The target is gluconokinase, an enzyme that phosphorylates gluconate. The binding site is formed mostly by helices and loops, with a few strand residues, and mixes charged, polar and hydrophobic side chains. The binder is a nanobody.

Target sequence: MIGYYVVMGVSGCGKSTVAEGMARKMRGTYIDGDDLHPQSNIDKMSAGEPLTDEDRWPWLDKVGETLGQGTPPRIIACSALKRAYRDRIIARAGVPVVFVHLHGSYEVLKDRMAKRDGHFMPTKLLDSQLETLEMPGADEPVVTLDIDQPPEDLIAQAVAAVGRMP

Starting nanobody sequence: QVQLQESGGGLVQAGGSLRLSCAASGSLANYFLTGWYRQAPGKEREFVAGIDRDGDLTYADSVKGRFTISRDNDTVYLQMNSLKPEDTAVYYCAALAEPDGDIRSDFVYWGQGTQVTVSS

Predicted structure:
């Protein structure tokens, strides 16, 4: 199966690692969705201000466009925590999109964040992200994978899972 | 974007105290986390203490009970008591903007660092 994929989830779930691994195994293109922010969002975040949804719409449009305008397989890492964000990406991509949701228990995610190389102590960030996360519904084109396993096994699962989707 | 300048480092004997200050060019109130990190020679930079935008405090286990962080509008402080030789490091002030679901290094703002040396 050759297609268009978004690896999603809260901070610390391994989005970039899995998306890069999927692209390698599938011989496709990896894109970091954070690189697609307009300068106005970058300026706002660098001043310490949180983004609003109005700030996010142009960014999510760019994510969708970037995904759908290239040769598959294409894999974008993007948190995509709310259903409205996922719907926006799909609408703008103009092609069938499958989301890979990297999910873990609070304790697994907390442990992962505590073991990052000491750059941040983000417990409040994790709490905020989990509060924002709207779990994908059964009607969404989403596969959910458990992050509590070695990265190579998770990557292999992701590739297999998206290969089973028509 | 905020500019950060540390002061208060120096040489102190074990068991002594130092107070670090970090002056910001603007308000720190919007930032998700402000605080202190340190880097000893040959080691990776590590978190020491932080204040989030709600005022909640976090300390690394290695400094709990000895260090106290506090903040005014544009200044963050680190009171360091009962200093040990293993506290010797360059101490950096940092401000973290709230990332949009992912953490990127270009949304963490760092001071230039101040040296703390604890002699035995």
């Amino acid at each position: 199966m050759i297609g268009y994929y978004v690896v999603m989830g809260v901070s610390g779930c391994g989005k970039s690692t899995v998306a890069e691994g999927m692209a390698r195994k599938m011989r496709g293109t990896y894109i970091d969705g954070d690189d697609l922010h307009p300068q106005s969002n970058i300026d706002k975040m660098s001043a310490g201000e949180p983004l609003t949804d109005e700030d996010r719409w142009p960014w999510l449009d760019k994510v969708g466009e970037t995904l759908g305008q290239g040769t598959p397989p294409r894999i974008i890492a993007c948190s995509a925590l709310k259903r409205a964000y996922r719907d926006r990406i799909i609408a703008r991509a103009g092609v069938p999109v499958v989301f890979v949701h990297l999910h873990g228990s609070y304790e697994v995610l907390k442990d992962r964040m505590a073991k990052r190389d000491g750059h941040f102590m983000p417990t409040k960030l994790l709490d905020s992200q989990l509060e924002t996360l709207e779990m994908p519904g059964a009607d969404e084109p989403v596969v959910t994978l458990d992050i509590d396993q070695p990265p190579e096994d998770l990557i292999a699962q992701a590739v297999a899972a998206v290969g089973r989707m028509p | 974007q905020v500019q950060l300048q540390e002061s208060g480092g120096g040489l102190v004997q074990a068991g002594g105290s130092l107070r670090l200050s970090c002056a910001a060019s603007g308000s720190l109130a919007n930032y998700f986390l402000t605080g202190w990190y340190r880097q000893a020679p040959g080691k990776e930079r590590e978190f020491v203490a932080g204040i989030d935008r709600d005022g909640d405090l976090t300390y690394a286990d290695s400094v709990k009970g000895r260090f106290t962080i506090s903040r005014d509008n544009d200044t963050v402080y680190l009171q360091m008591n009962s200093l040990k030789p293993e506290d010797t490091a360059v101490y950096y002030c940092a401000a973290l903007a709230e990332p949009d679901g992912d953490i990127r290094s270009d949304f963490v703002y760092w001071g230039q660092g101040t040296q703390v040396t604890v002699s035995s």

Both chains are numbered sequentially, without an antibody numbering scheme. Mutated residues belong to the binder, and the partners they contact belong to the target. All structures and binding effects here are computed predictions, not experimental measurements. Each design is compared with the parent sequence, the best one so far.

Design 1 combines D52->T in CDR2 with E98->W in CDR3. D52 packs against target K124 and forms a salt bridge with it, while E98 only grazes M45 and S128. Predicted binding is essentially unchanged, and the starting sequence remains the parent. T52 keeps the packing without the charge, binder D54 also loses its bridge to K124, and W98 rests on P50. The added packing may offset the lost ion pairs.

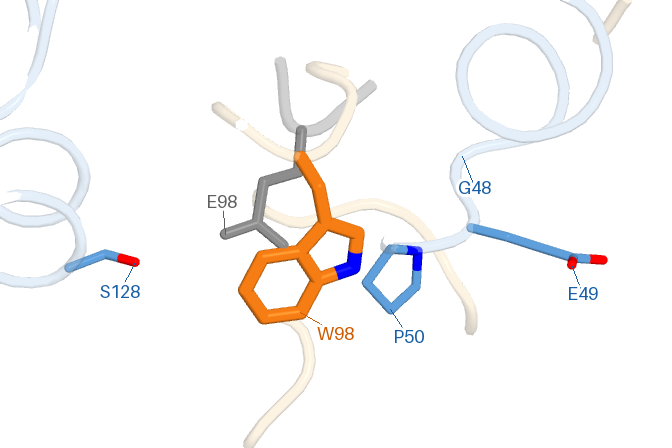
E98->W near target G48, E49, P50 and S128, with the old side chain in gray, the new one in orange and target residues in blue. Here and below, any dashes link polar atoms that lie close in one sampled model; the text goes by what most predictions agree on, which may be fewer bonds.

Design 2 introduces F32->R in CDR1 and D56->E in CDR2. F32 lies against target K124 and L125, and D56 pairs with the charge of K124. The predicted effect is neutral, so neither mutation is retained. R32 still reaches L125, and E56 preserves the salt bridge. New contacts around target M45, S46 and G48 may balance the packing that binder D100 loses.

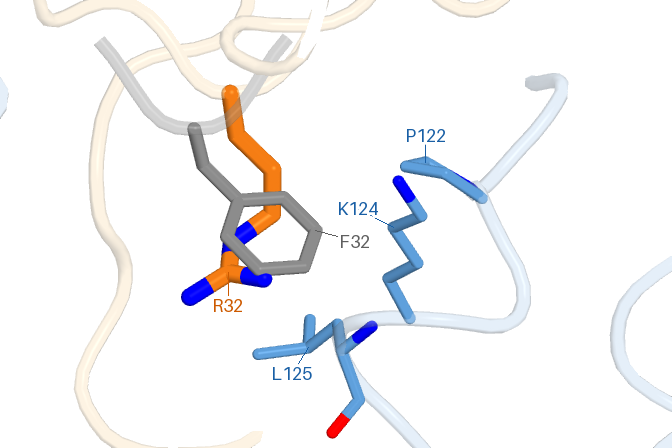
F32->R beside target P122, K124 and L125.

Design 3 carries Y31->F in CDR1 and L96->M in CDR3. Y31 hydrogen-bonds to the backbone of target S46 and covers A47 and G48, whereas L96 hardly reaches F120. Predicted binding is stronger, and this becomes the parent sequence. F31 keeps the packing without the hydroxyl, and M96 has no persistent partner. Binder V2 and D100 gain backbone hydrogen bonds with target S46 and S79, respectively, so the benefit may come indirectly from how the nanobody settles.

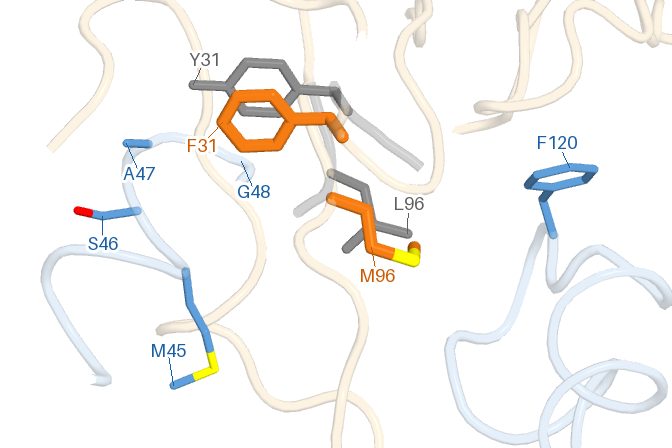
Y31->F and L96->M with target M45, S46, A47, G48 and F120.

Design 4 alters CDR3 through P99->W, I103->Y and R104->I. P99 touches target L125 and makes a backbone hydrogen bond to Q129, I103 packs against M121 and L125, and R104 lies on D34 while bridging to D32 and D35. The predicted effect is positive, and all three mutations enter the parent sequence. In a shifted pose, W99 packs against D34, H37 and M45, and Y103 lies along R116 and hydrogen-bonds to it. I104 nestles among S11, M113, D117 and L125, with a backbone hydrogen bond to D117. Broader packing plausibly outweighs the lost salt bridges, although no single mutation can be credited.

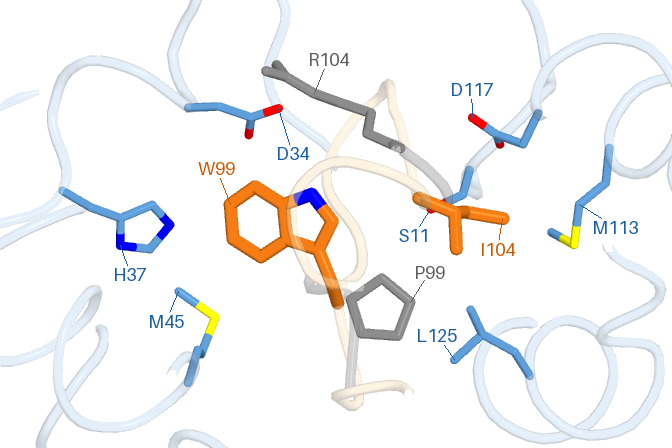
R104->I and P99->W with target S11, D34, H37, M45, M113, D117 and L125, the old binder superimposed on the new pose.

In design 5, the mutations are F31->L, D102->W and S105->A. F31 covers target A47 and G48, and S105 brushes D117. D102 forms salt bridges with K15 and R116 and hydrogen bonds with S16 and D34. Predicted binding is much weaker, and the design is dropped. No reliable pose emerges, so contacts cannot explain the result. Tryptophan may be too bulky at 102, but that is conjecture.

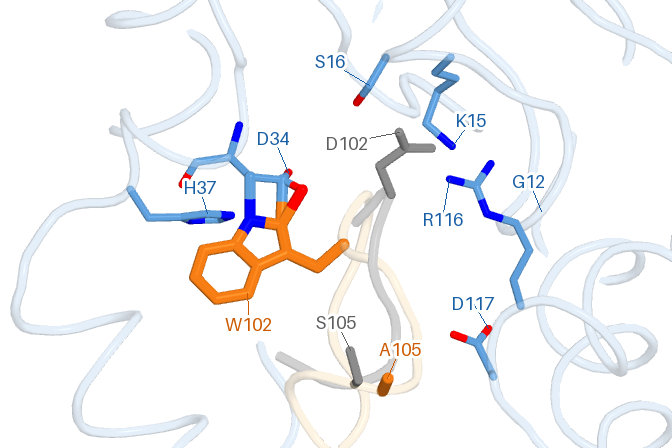
D102->W and S105->A with target G12, K15, S16, D34, H37, R116 and D117.

Design 6 pairs F32->V with Y103->L. In the parent, F32 spans target K124, L125 and S128, and Y103 packs against and hydrogen-bonds to R116. The predicted effect is strongly negative, and the parent stands. V32 scarcely reaches L125, L103 has no lasting contact, and binder W99 and I104 each lose a backbone hydrogen bond. Replacing two rings with smaller aliphatic groups probably leaves both surfaces poorly covered.

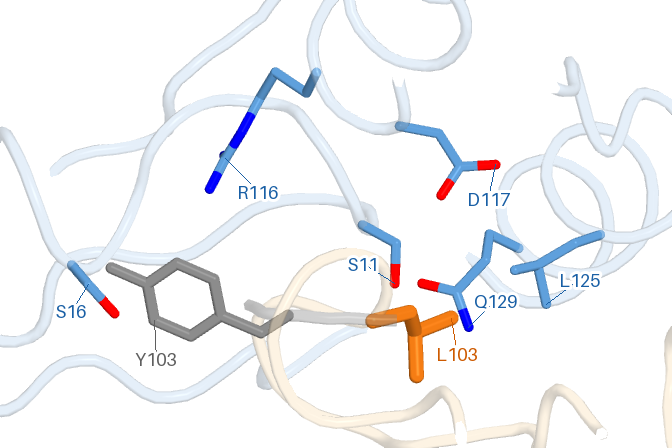
Y103->L with target S11, S16, R116, D117, L125 and Q129.

Design 7 makes the mutations D100->N and S105->E. D100 forms a salt bridge with target R56, a hydrogen bond with S79 and a backbone hydrogen bond with S11; S105 sits at the edge of D117. Predicted binding is far weaker, and both are discarded. N100 makes only glancing contacts, and E105 places a negative charge near D117. The lost ion pair and the added repulsion could each contribute.

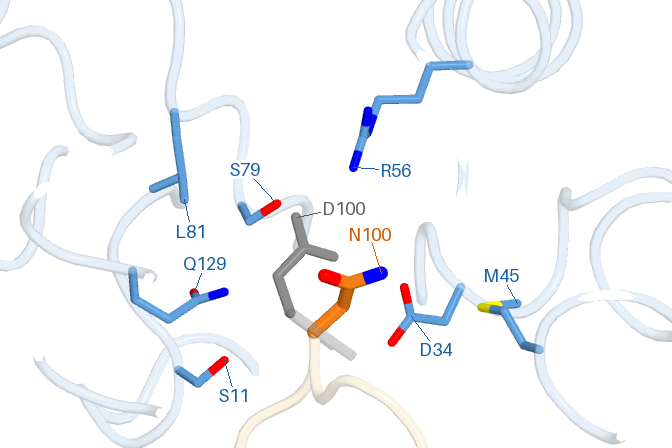
D100->N with target S11, D34, M45, R56, S79, L81 and Q129.

Design 8 tests D100->Y and Y103->M, replacing the binder's partners for target R56 and R116. The predicted effect is negative, leaving the parent in place. Y100 keeps the backbone bond to S11, packs against L81 and Q129, and hydrogen-bonds to S128, while M103 only skims R116. The new tyrosine's contacts may partly compensate for the missing salt bridge and the missing ring at 103.

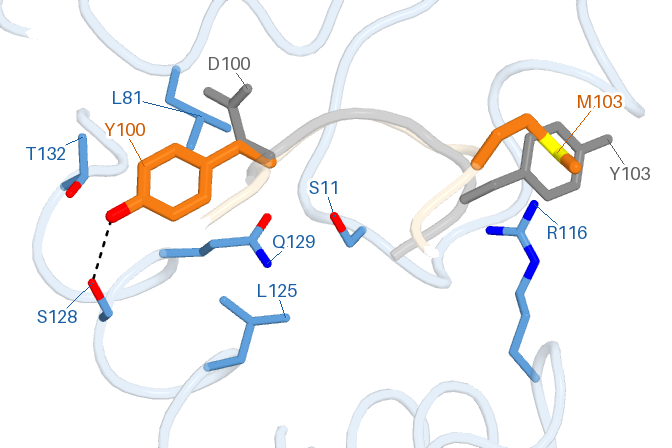
D100->Y and Y103->M with target S11, L81, R116, L125, S128, Q129 and T132.

Design 9 joins F31->L to Y103->S. The original rings rest on target A47 and G48 and on R116, respectively. Here predicted binding is much weaker, and the design is set aside. L31 reaches only G48, S103 has no stable partner, and binder I104 loses its backbone bond to D117. Serine retains a hydroxyl but presumably lacks the length and flat surface to engage the arginine.

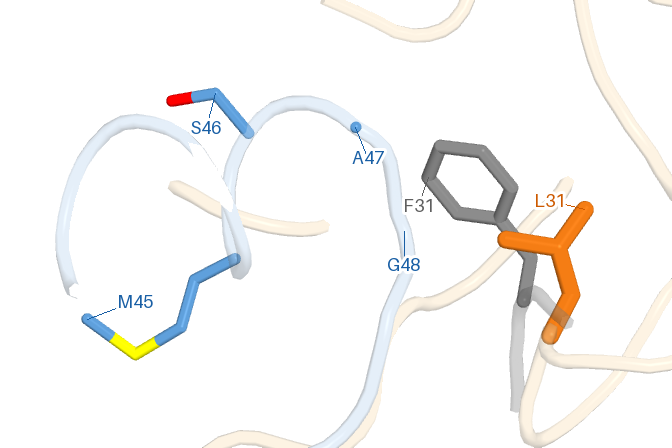
F31->L next to target M45, S46, A47 and G48.

Design 10 restores two starting residues with M96->L and I104->R. M96 now touches target P122, and I104 sits among S11, M113, D117 and L125. The predicted effect is large and negative, so the parent is kept. L96 packs against M121, and R104 forms a salt bridge with target D32 instead of filling the isoleucine's site. That ion pair appears to be a poor exchange for the packing, though position 96 also changes.

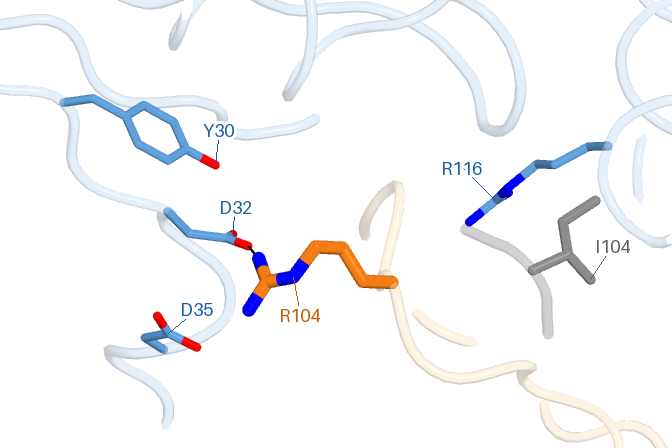
I104->R with target Y30, D32, D35 and R116, the old binder superimposed on the new pose.

Design 11 consists of D100->N and Y103->F. D100 engages target R56, S79 and S11, and Y103 engages R116. Although both mutations are conservative, predicted binding is far weaker and neither is adopted. The pose moves, N100 makes just a backbone hydrogen bond to S79, and F103 has no consistent contact. Similar shape seems insufficient when the charge and the hydroxyl are removed together.

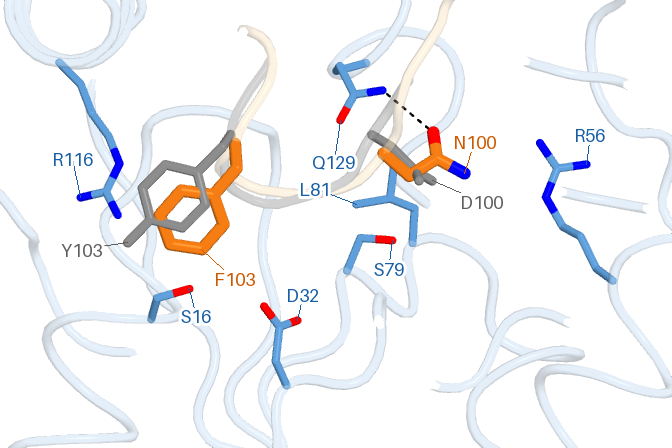
D100->N and Y103->F with target S16, D32, R56, S79, L81, R116 and Q129.

Design 12 combines F32->R, D52->Y and D100->G. F32 packs against target K124, L125 and S128, while D52 and D100 form salt bridges with K124 and R56. A strongly negative predicted effect rules the design out. The binder repositions, with R32 hydrogen-bonded to S128, Y52 against P122, K124 and L125, and G100 making only faint contacts. Since F32->R and a neutral residue at 52 were tolerated earlier, D100->G is the likeliest cause, though it is not isolated.

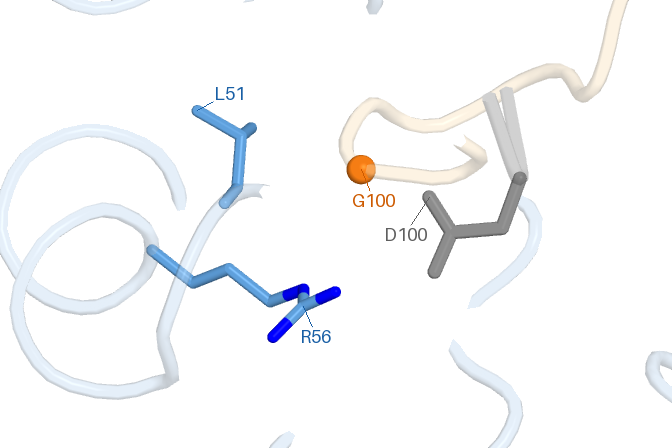
D100->G near target L51 and R56, the old binder superimposed on the new pose.

In design 13, D102->Y accompanies Y109->T. D102 has its polar network with target K15, S16, D34 and R116, and Y109 packs against and hydrogen-bonds to S46. Predicted binding is much weaker, and the parent is unchanged. Y102 packs against K15, S16 and A77 and hydrogen-bonds to target D32, but T109 contacts nothing steadily. Binder V2 also loses its backbone bond to S46, so releasing that part of the target may account for some of the loss.

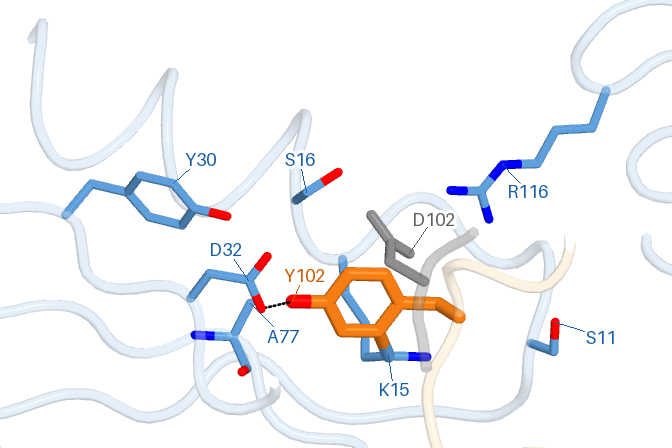
D102->Y with target S11, K15, S16, Y30, D32, A77 and R116.

Design 14 introduces F32->Y, G101->L and Y109->V. F32 lies on target K124, L125 and S128, G101 makes a backbone hydrogen bond to S11, and Y109 holds S46. The predicted effect is sharply negative, and none is carried forward. In an altered pose, Y32 adds hydrogen bonds to the backbone of K124 and L125, L101 keeps the S11 bond, and V109 loses S46. Binder W99, Y103 and I104 each lose a hydrogen bond, suggesting that CDR3 is disturbed, perhaps by the replacement of its flexible glycine.

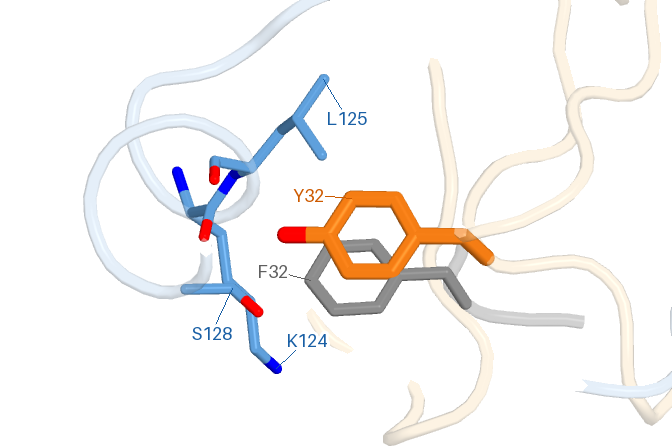
F32->Y against target K124, L125 and S128.

Design 15 carries D102->L and I104->R. D102 bridges to target K15 and R116, and I104 packs against S11, M113, D117 and L125. Predicted binding is far weaker, and the parent is retained. The pose changes, leaving L102 against S11 and K15, and R104 on D34 with a salt bridge to D35. As in design 10, arginine abandons the isoleucine's site for an acidic patch, which points to I104->R as a likely liability.

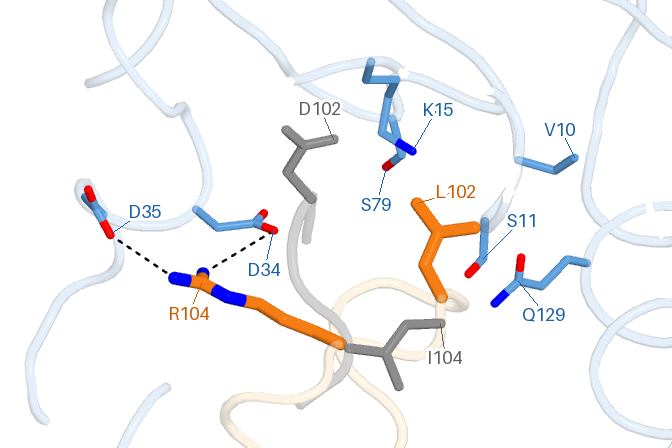
D102->L and I104->R with target V10, S11, K15, D34, D35, S79 and Q129, the old binder superimposed on the new pose.

Design 16 applies M96->F and D100->G. M96 touches target P122, and D100 links R56, S79 and S11. The predicted effect is strongly negative, and the design is not kept. F96 packs against M121, but G100 makes no sustained contact. Every replacement of D100 so far removes the R56 salt bridge and accompanies weaker predicted binding, which suggests that the carboxylate matters.

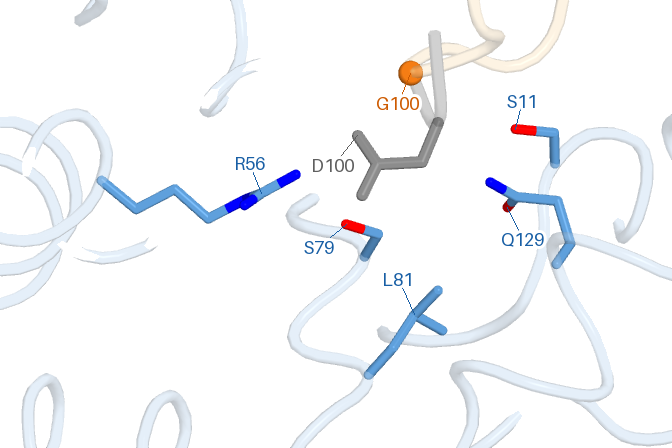
D100->G with target S11, R56, S79, L81 and Q129.

Design 17 pairs D56->N with D102->L. Binder D56 now only grazes target K124, while D102 bridges to K15 and R116 and hydrogen-bonds to S16 and D34. Predicted binding is stronger, and this becomes the parent sequence. N56 has no regular partner. L102 packs against target K15, D32, D34 and A77, with backbone hydrogen bonds to D34 and R116. Binder Y103 and I104 lose their hydrogen bonds but keep their packing. Leucine may fit well here while removing a negative charge near two target aspartates. The contrast with design 15 suggests that this depends on keeping I104, although D56->N may also contribute.

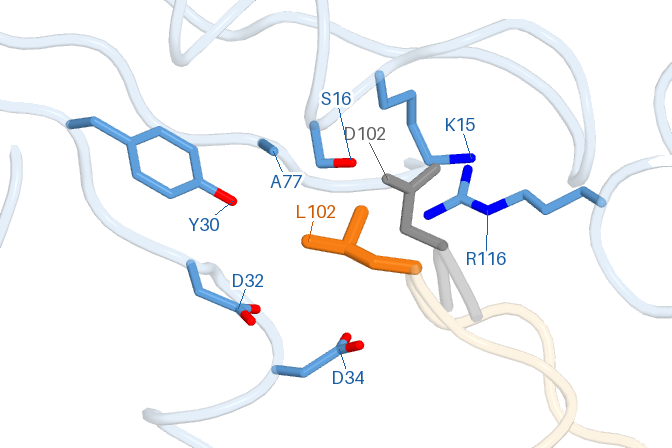
D102->L with target K15, S16, Y30, D32, D34, A77 and R116.

Design 17 is the best overall, with a confidently modelled interface and much stronger predicted binding than the starting nanobody. It carries Y31->F, D56->N, L96->M, P99->W, D102->L, I103->Y and R104->I.

Final sequence: QVQLQESGGGLVQAGGSLRLSCAASGSLANFFLTGWYRQAPGKEREFVAGIDRDGNLTYADSVKGRFTISRDNDTVYLQMNSLKPEDTAVYYCAAMAEWDGLYISDFVYWGQGTQVTVSS

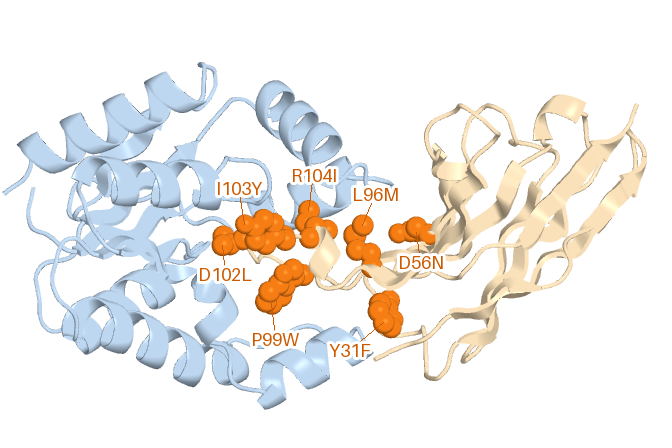
The final complex, with the target in pale blue, the binder in pale orange and side chains that differ from the start as orange spheres.

The predictions favor a CDR3 that combines extensive packing with one well-placed acid, D100, paired with target R56. Around it, they favor tryptophan at 99 against target D34, H37 and M45, tyrosine at 103 along R116, and isoleucine at 104 against M113 and L125. Position 102 accommodates leucine when I104 is present, so a charged neighborhood need not demand a charged side chain. Aromatic residues elsewhere complete the modelled interface: F31 on target A47 and G48, F32 on K124, L125 and S128, and Y109 on S46. Binder positions 52 and 56 appear more tolerant.

The predictions disfavor removing the charge at 100, returning arginine to 104, and replacing the tyrosines at 103 or 109. Bulky rings at 102, leucine at 31 or 101, and an acid at 105 near target D117 also appear only in designs with weaker predicted binding. Because every design changes several residues, these preferences are inferences, best supported where they recur, as at positions 100, 103 and 104.